Reshaping a nanobody against a Nostoc calcium-binding protein

The nanobody covers a patch of the Nostoc calcium-binding protein made mostly of loops, where leucines, valines and a proline lie among polar and positively charged side chains. All structures and outcomes here are computed, and none has been checked by experiment.

Target sequence: MANITGTSLNDVLNATVGNDVINGLNGNDRLTGNAGVNTLNGGPGDDNLDGRDGNDILIGGLGRDTLAGGAGSDIFRYNSALEGGDIINDLNASQGDKIQVSASGFGGGLVVGQLQRSQLTLGSAFTKPNQRFRVDTSSSIVFFDKDGSGSQFGSVEIARINGVNGPQIIEVIA

Starting nanobody: QVQLVESGGGLVQVGGSLRLSCVVSGSISDLGFLGWYRQAPGKRREMVADIDDDGNTLYAGSVKGRFTISRDNAKKTSYLQMNNVKPEDTGVYYCRLWDDNFYWGQGTQVTVSS

Computed backbone of the complex, before any changes:
């Protein structure tokens, strides 16, 4: 396991062998994993993360990131709603891929574990105050709204997902 | 125990139609999101369609405009109407219930023949 750390500039970082951790830090970085279990953390900036093979964790961070898990059961992790605006090129629920969202980072009464059914809608808008996530049927964008149909908070784009996946892809972590 | 039983699978000609049904039985507090998935030979299971509590629907791009998911809550049943079927629609079709937990059916085979 290696820890590979970039700079505050635009970096190109490649995993070595094994289960590596790559931190891009600031800048618009390009992070590429290997066949092992990799953790890719883009950091601030518009980053490009490719997990390759293996069961990888991809954390885009702040900015508009482009994420590809590759083969395996991959996790696209969001530590706050501010980390949204991403493109996930290859999320595949049948491979066990998941979007993880932090309960503390997102707020809105999210409970660690499987997303509650009442918190997700497939509709064109948030229409109930307990809804938190919406999957748009035409664009495959996942939206989050801290108060659902409430007027105190607006909706936030978390990610555009290439391919359409069922609700089992969203998991809430601490 | 909650059970999901698919029916309506079989042979269908290219361009033809087939309707799948999924009946949910057992102790559930409320009928939740109902979905249809399929697994083609040599491939992983993929989402085909989903329908939420309010009747809003979501479709995979490969089936949009050809397949229609619907639900009958009184009968605890989900339907998948498959129109204008193609060879690539061949596979085992599974229904899924999301009601606090995820529940899966055993699957029904659909074979599209020329």

Residues are numbered sequentially along each chain, not by an antibody scheme. Every mutation is in the binder, and each design is built on and compared with the running best, initially the starting nanobody.

Problem: With G32→D in CDR1, is the binder predicted to become less sticky toward the target?

Solution: Yes, less sticky. G32 only grazes target R117, whereas the aspartate lies against it and forms a salt bridge. However, binder M47, D50 and L58 lose contact with target V164, L122 and V135, respectively. These losses may outweigh the charge pair and the other new contacts. Glycine stays.

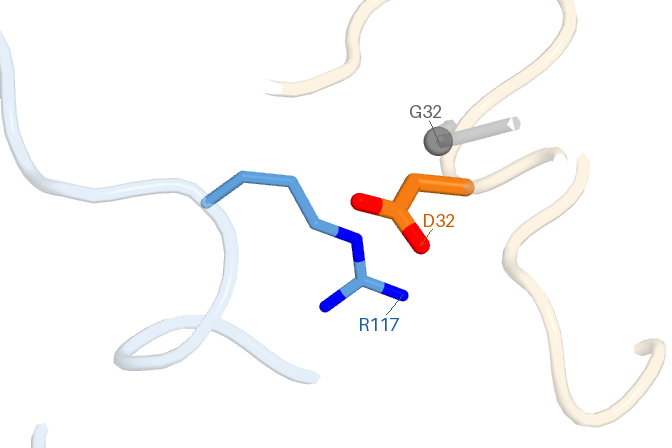
G32→D beside target R117, with the old side chain in gray, the new one in orange and target residues in blue. The close-ups each come from a single predicted structure, whose polar contacts are dashed; the text follows the consensus of the predictions, so the two can differ.

Problem: Does D53→G in CDR2 impair predicted binding?

Solution: No, binding is left essentially intact. D53 rests against target R117 in a salt bridge, while glycine makes no lasting contact. That bridge seems dispensable, perhaps because binder D99 also pairs with R117. With nothing gained, the running best keeps D53.

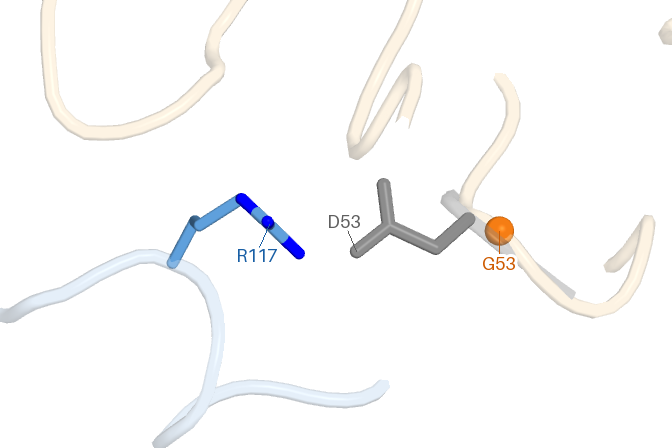
D53→G with target R117.

Problem: Should D52→W together with D53→S in CDR2 be avoided?

Solution: Yes, predicted binding drops sharply. D52 had touched target L122 and hydrogen-bonded to its backbone, and D53 had paired with target R117. The mutant cannot be placed reliably on the target, so its contacts are unknown. Since D53 tolerates glycine, the bulky tryptophan is the likelier culprit, though it is not tested alone. Neither mutation is kept.

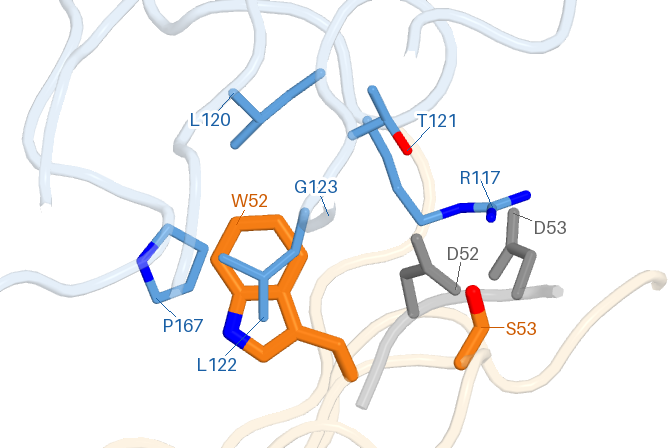
D52→W and D53→S near target R117, T121, L122 and G123.

Problem: Does L58→M in CDR2 make the modelled binder less sticky?

Solution: No, it becomes stickier. Leucine sits against target L122, V135, T137 and V164. Methionine keeps these partners and also reaches G166 and P167, so its longer, flexible chain probably fits this largely nonpolar surface better. The gain comes even though framework residues Y37 and R45 lose hydrogen bonds to target Q168 and S94. This design becomes the running best.

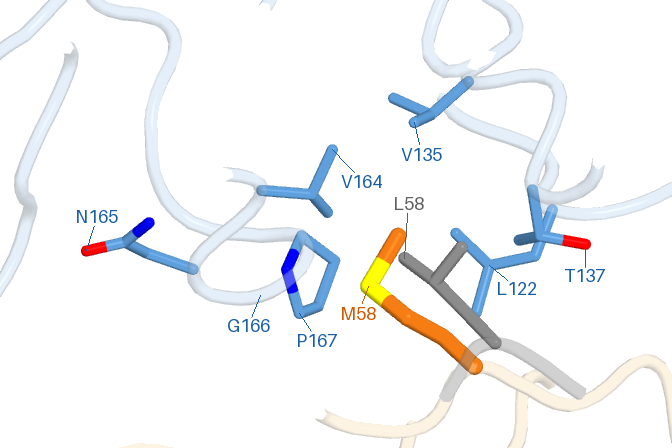
L58→M among target L122, V135, T137, V164, G166 and P167.

Problem: Is M58→D expected to impair binding?

Solution: Yes, severely. Of methionine's broad set of partners, aspartate retains only target T137. A short, charged side chain cannot cover the same nonpolar surface and is probably costly to shield from water there. M58 stays.

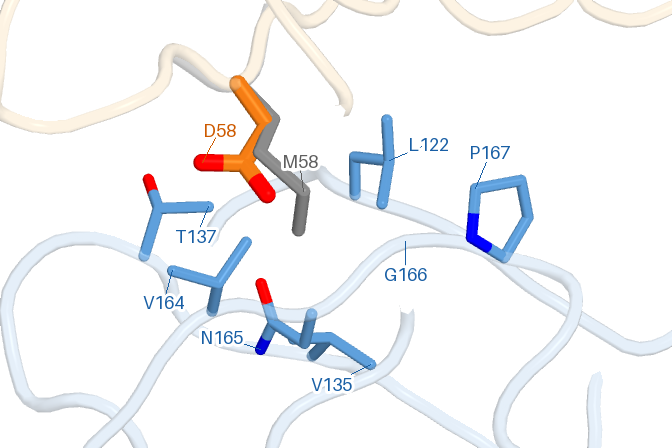
M58→D facing target L122, V135, T137, V164 and P167.

Problem: Should the CDR3 pair R96→N and D99→Q be avoided?

Solution: Yes, computed binding falls steeply. R96 lies along target Q168 and hydrogen-bonds to it, but the shorter asparagine scarcely reaches it. Position 99 only brushes target R117 before and after, although glutamine removes a negative charge near that arginine. Either change could contribute, and both are discarded.

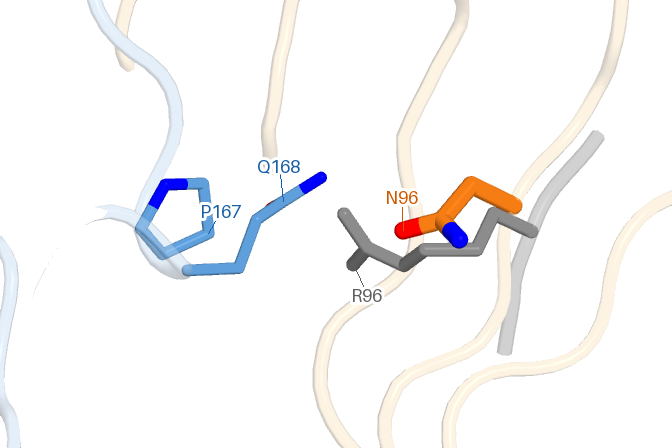
R96→N with target P167 and Q168.

Problem: With N56→Y in CDR2, is the binder predicted to lose stickiness?

Solution: No, it is about equally sticky. Asparagine and tyrosine both lean on target L122 and G123. The ring finds no new partner, which suggests that this position has room for bulk but little use for it. The running best keeps N56.

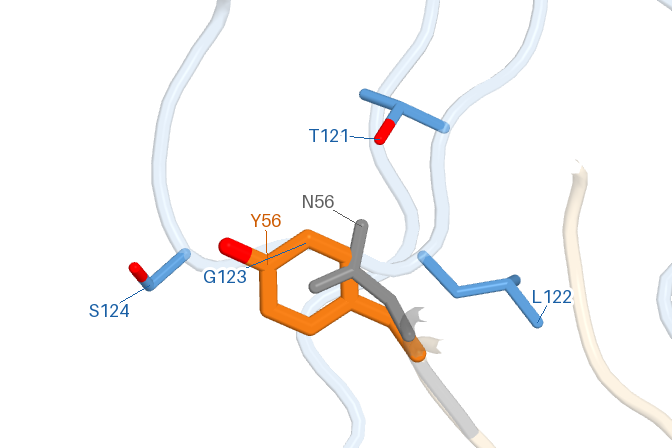
N56→Y beside target L122 and G123.

Problem: Does D50→F in CDR2 impair binding in the model?

Solution: Yes, binding is impaired. Phenylalanine touches target P167 just as aspartate does, but binder F33 loses its own contact with that proline. The added ring may crowd its neighbor, and a new backbone hydrogen bond from binder D99 to target R117 does not make up the loss. D50 stays.

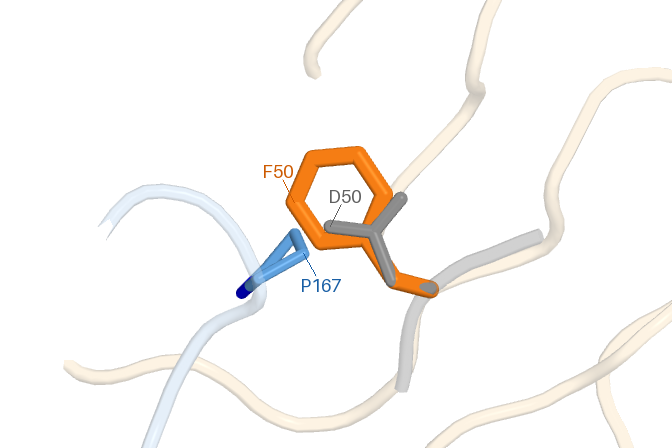
D50→F with target P167.

Problem: Should T57→N in CDR2 combined with F102→Q in CDR3 be avoided?

Solution: No, the pair boosts predicted binding. T57 lightly touches target L122 and T137, whereas N57 makes a backbone hydrogen bond to T137. F102 rests on target Q114 and Q168, while glutamine merely skims Q168. Binder D100 also gains a hydrogen bond to the backbone of target R117, so shedding the ring may let CDR3 settle differently. This comparison alone cannot divide the credit. Both mutations enter the running best.

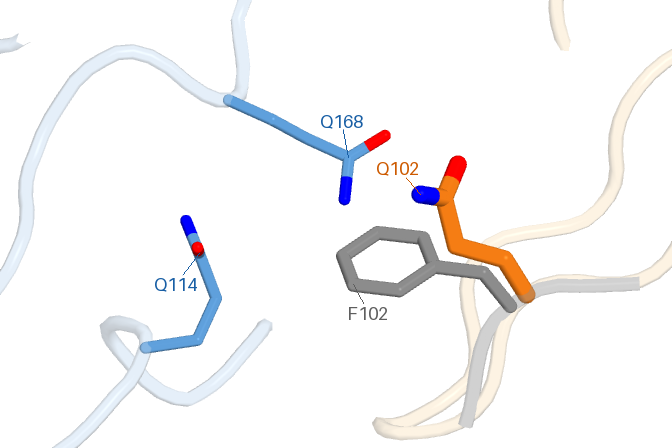
F102→Q near target Q114 and Q168.

Problem: Does the reversion N57→T leave the modelled binder less sticky?

Solution: No, it is about as sticky as before. Threonine keeps the backbone hydrogen bond to target T137, so that bond does not require asparagine. This points to F102→Q as the main source of the preceding gain. The running best retains N57.

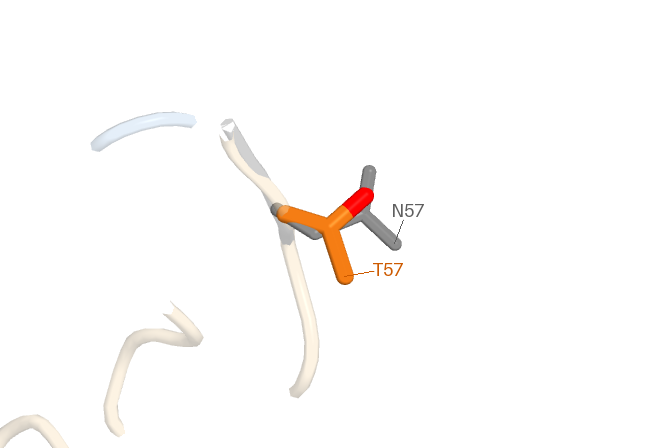
N57→T, with no target residue near enough to be drawn.

Problem: Do G32→Y and F33→L in CDR1 impair predicted binding?

Solution: Yes, greatly. G32 had been at the fringe of target R117, and the F33 ring had spanned target R117, L120, L122 and P167. No dependable binding position emerges for the mutant. Tyrosine may not fit where glycine was, leucine may cover too little surface, or both. The pair is dropped.

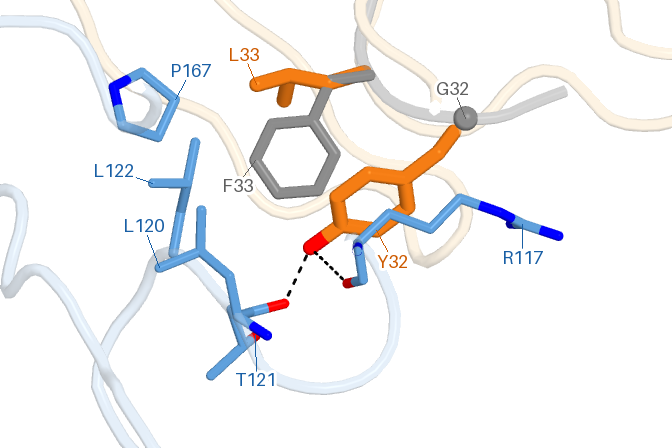
G32→Y and F33→L near target R117, L120, L122 and P167.

Problem: Should D52→S in CDR2 with D99→V in CDR3 be avoided?

Solution: Yes, expected binding drops a long way. In the running best, D52 hydrogen-bonds to target T121 and the L122 backbone, and D99 forms a salt bridge with target R117. Serine still touches L122 but makes neither bond, and uncharged valine hardly meets R117. The hydrogen bonds from binder N57 and D100 go too. Polar anchoring appears to weaken in both loops, though neither mutation can be singled out. Both aspartates stay.

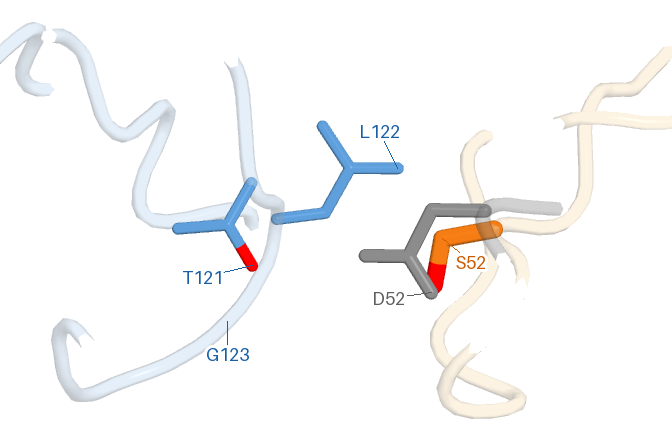
D52→S beside target T121, L122 and G123.

Problem: With W98→Y in CDR3, is the binder predicted to be less sticky?

Solution: Yes, much less. Tryptophan lies across target Q116, R117, L120 and Q168. Tyrosine keeps Q168 and hydrogen-bonds to target Q114 and the L115 backbone, but gives up Q116, R117 and L120. The new bonds apparently cannot replace the coverage of the larger ring system. W98 is retained.

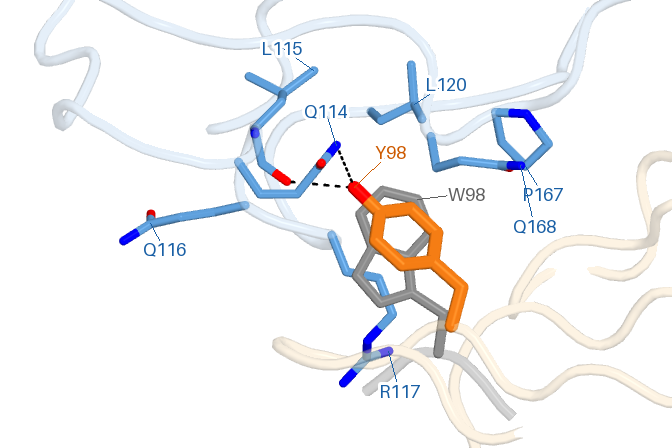
W98→Y among target Q114, L115, Q116, R117, L120 and Q168.

Problem: Does R96→T in CDR3 impair computed binding?

Solution: Yes, binding weakens. In this running best, R96 makes only glancing contact with target P167 and Q168, and threonine makes none that persists. So small a loss hardly explains the result, though arginine might also support the loop's shape. R96 stays.

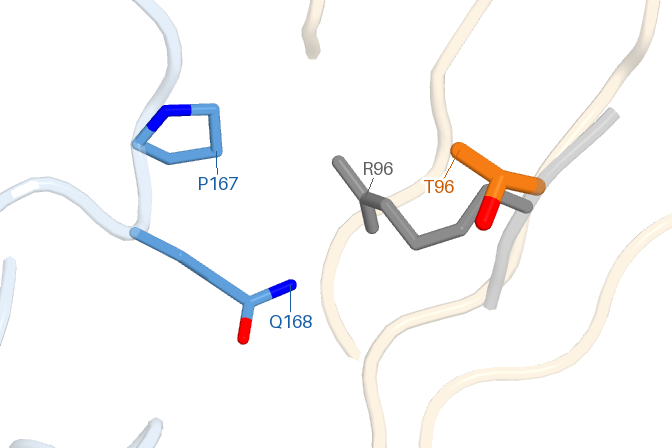
R96→T with target P167 and Q168.

Problem: Should D53→Y in CDR2 plus Q102→M in CDR3 be avoided?

Solution: Yes, predicted binding is far weaker. Tyrosine gives up the salt bridge to target R117 and finds no stable partner, while methionine presses more closely on target Q168 than glutamine does. Binder D100 loses its hydrogen bond to the R117 backbone. Glycine was tolerated at 53 earlier, so bulk there or a nonpolar residue at 102 may matter more than the missing bridge. Neither is carried forward.

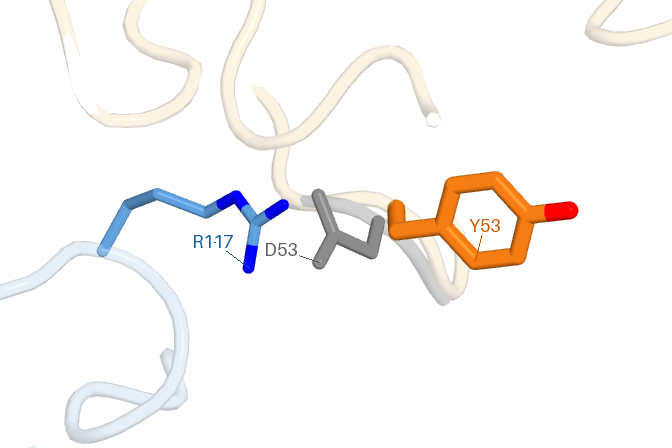
D53→Y with target R117.

Problem: Does D50→V in CDR2 make the modelled binder less sticky?

Solution: Yes, less sticky. Valine preserves the contact with target P167, but binder M58 loses target V164 and binder W98 loses target Q116. Both a small and a large nonpolar replacement fall short, so size alone is an unlikely cause. Aspartate may help position its neighbors, and it stays.

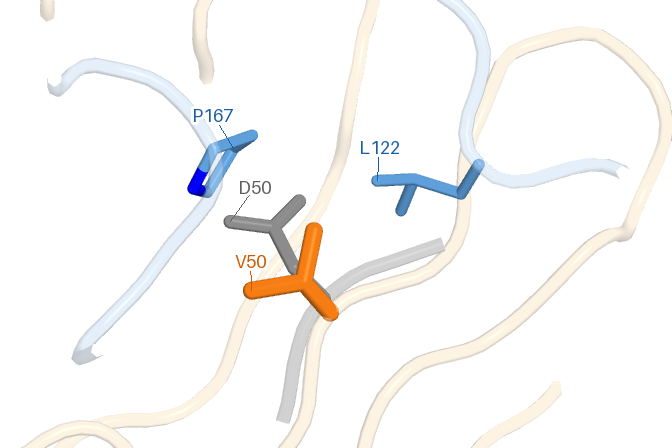
D50→V near target L122 and P167.

The best design overall carries T57→N, L58→M and F102→Q. Its modelled interface is confident, and its predicted binding is far better than that of the starting nanobody.

Final sequence: QVQLVESGGGLVQVGGSLRLSCVVSGSISDLGFLGWYRQAPGKRREMVADIDDDGNNMYAGSVKGRFTISRDNAKKTSYLQMNNVKPEDTGVYYCRLWDDNQYWGQGTQVTVSS

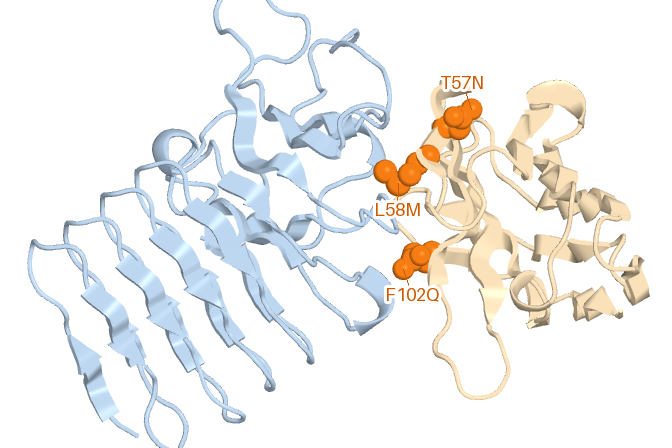
The final complex, with the target in pale blue, the binder in pale orange and side chains that differ from the start as orange spheres.

The predictions favor a binder that covers the target's nonpolar surface with well-fitted side chains. Position 58 does best with a long, flexible, nonpolar one, methionine, reaching from target L122 and V135 to P167. Position 98 favors tryptophan across target R117 and L120. F33 covers the surface between them, though it is only tested together with G32.

Around this core, the predictions favor keeping D52 for hydrogen bonds to target T121 and L122, and D99 near target R117, with evidence for both coming from paired mutations. They also favor G32, D50 and R96 despite modest direct contact, and polar glutamine over phenylalanine at 102. There is some freedom elsewhere, with glycine tolerated at 53, tyrosine at 56 and threonine at 57.

The changes to avoid are aspartate at 32 or 58, a smaller ring at 98, nonpolar replacements at 50 and a shortened side chain at 96. An extra salt bridge or hydrogen bond is not predicted to help this binder when it comes with lost coverage of the target's nonpolar core.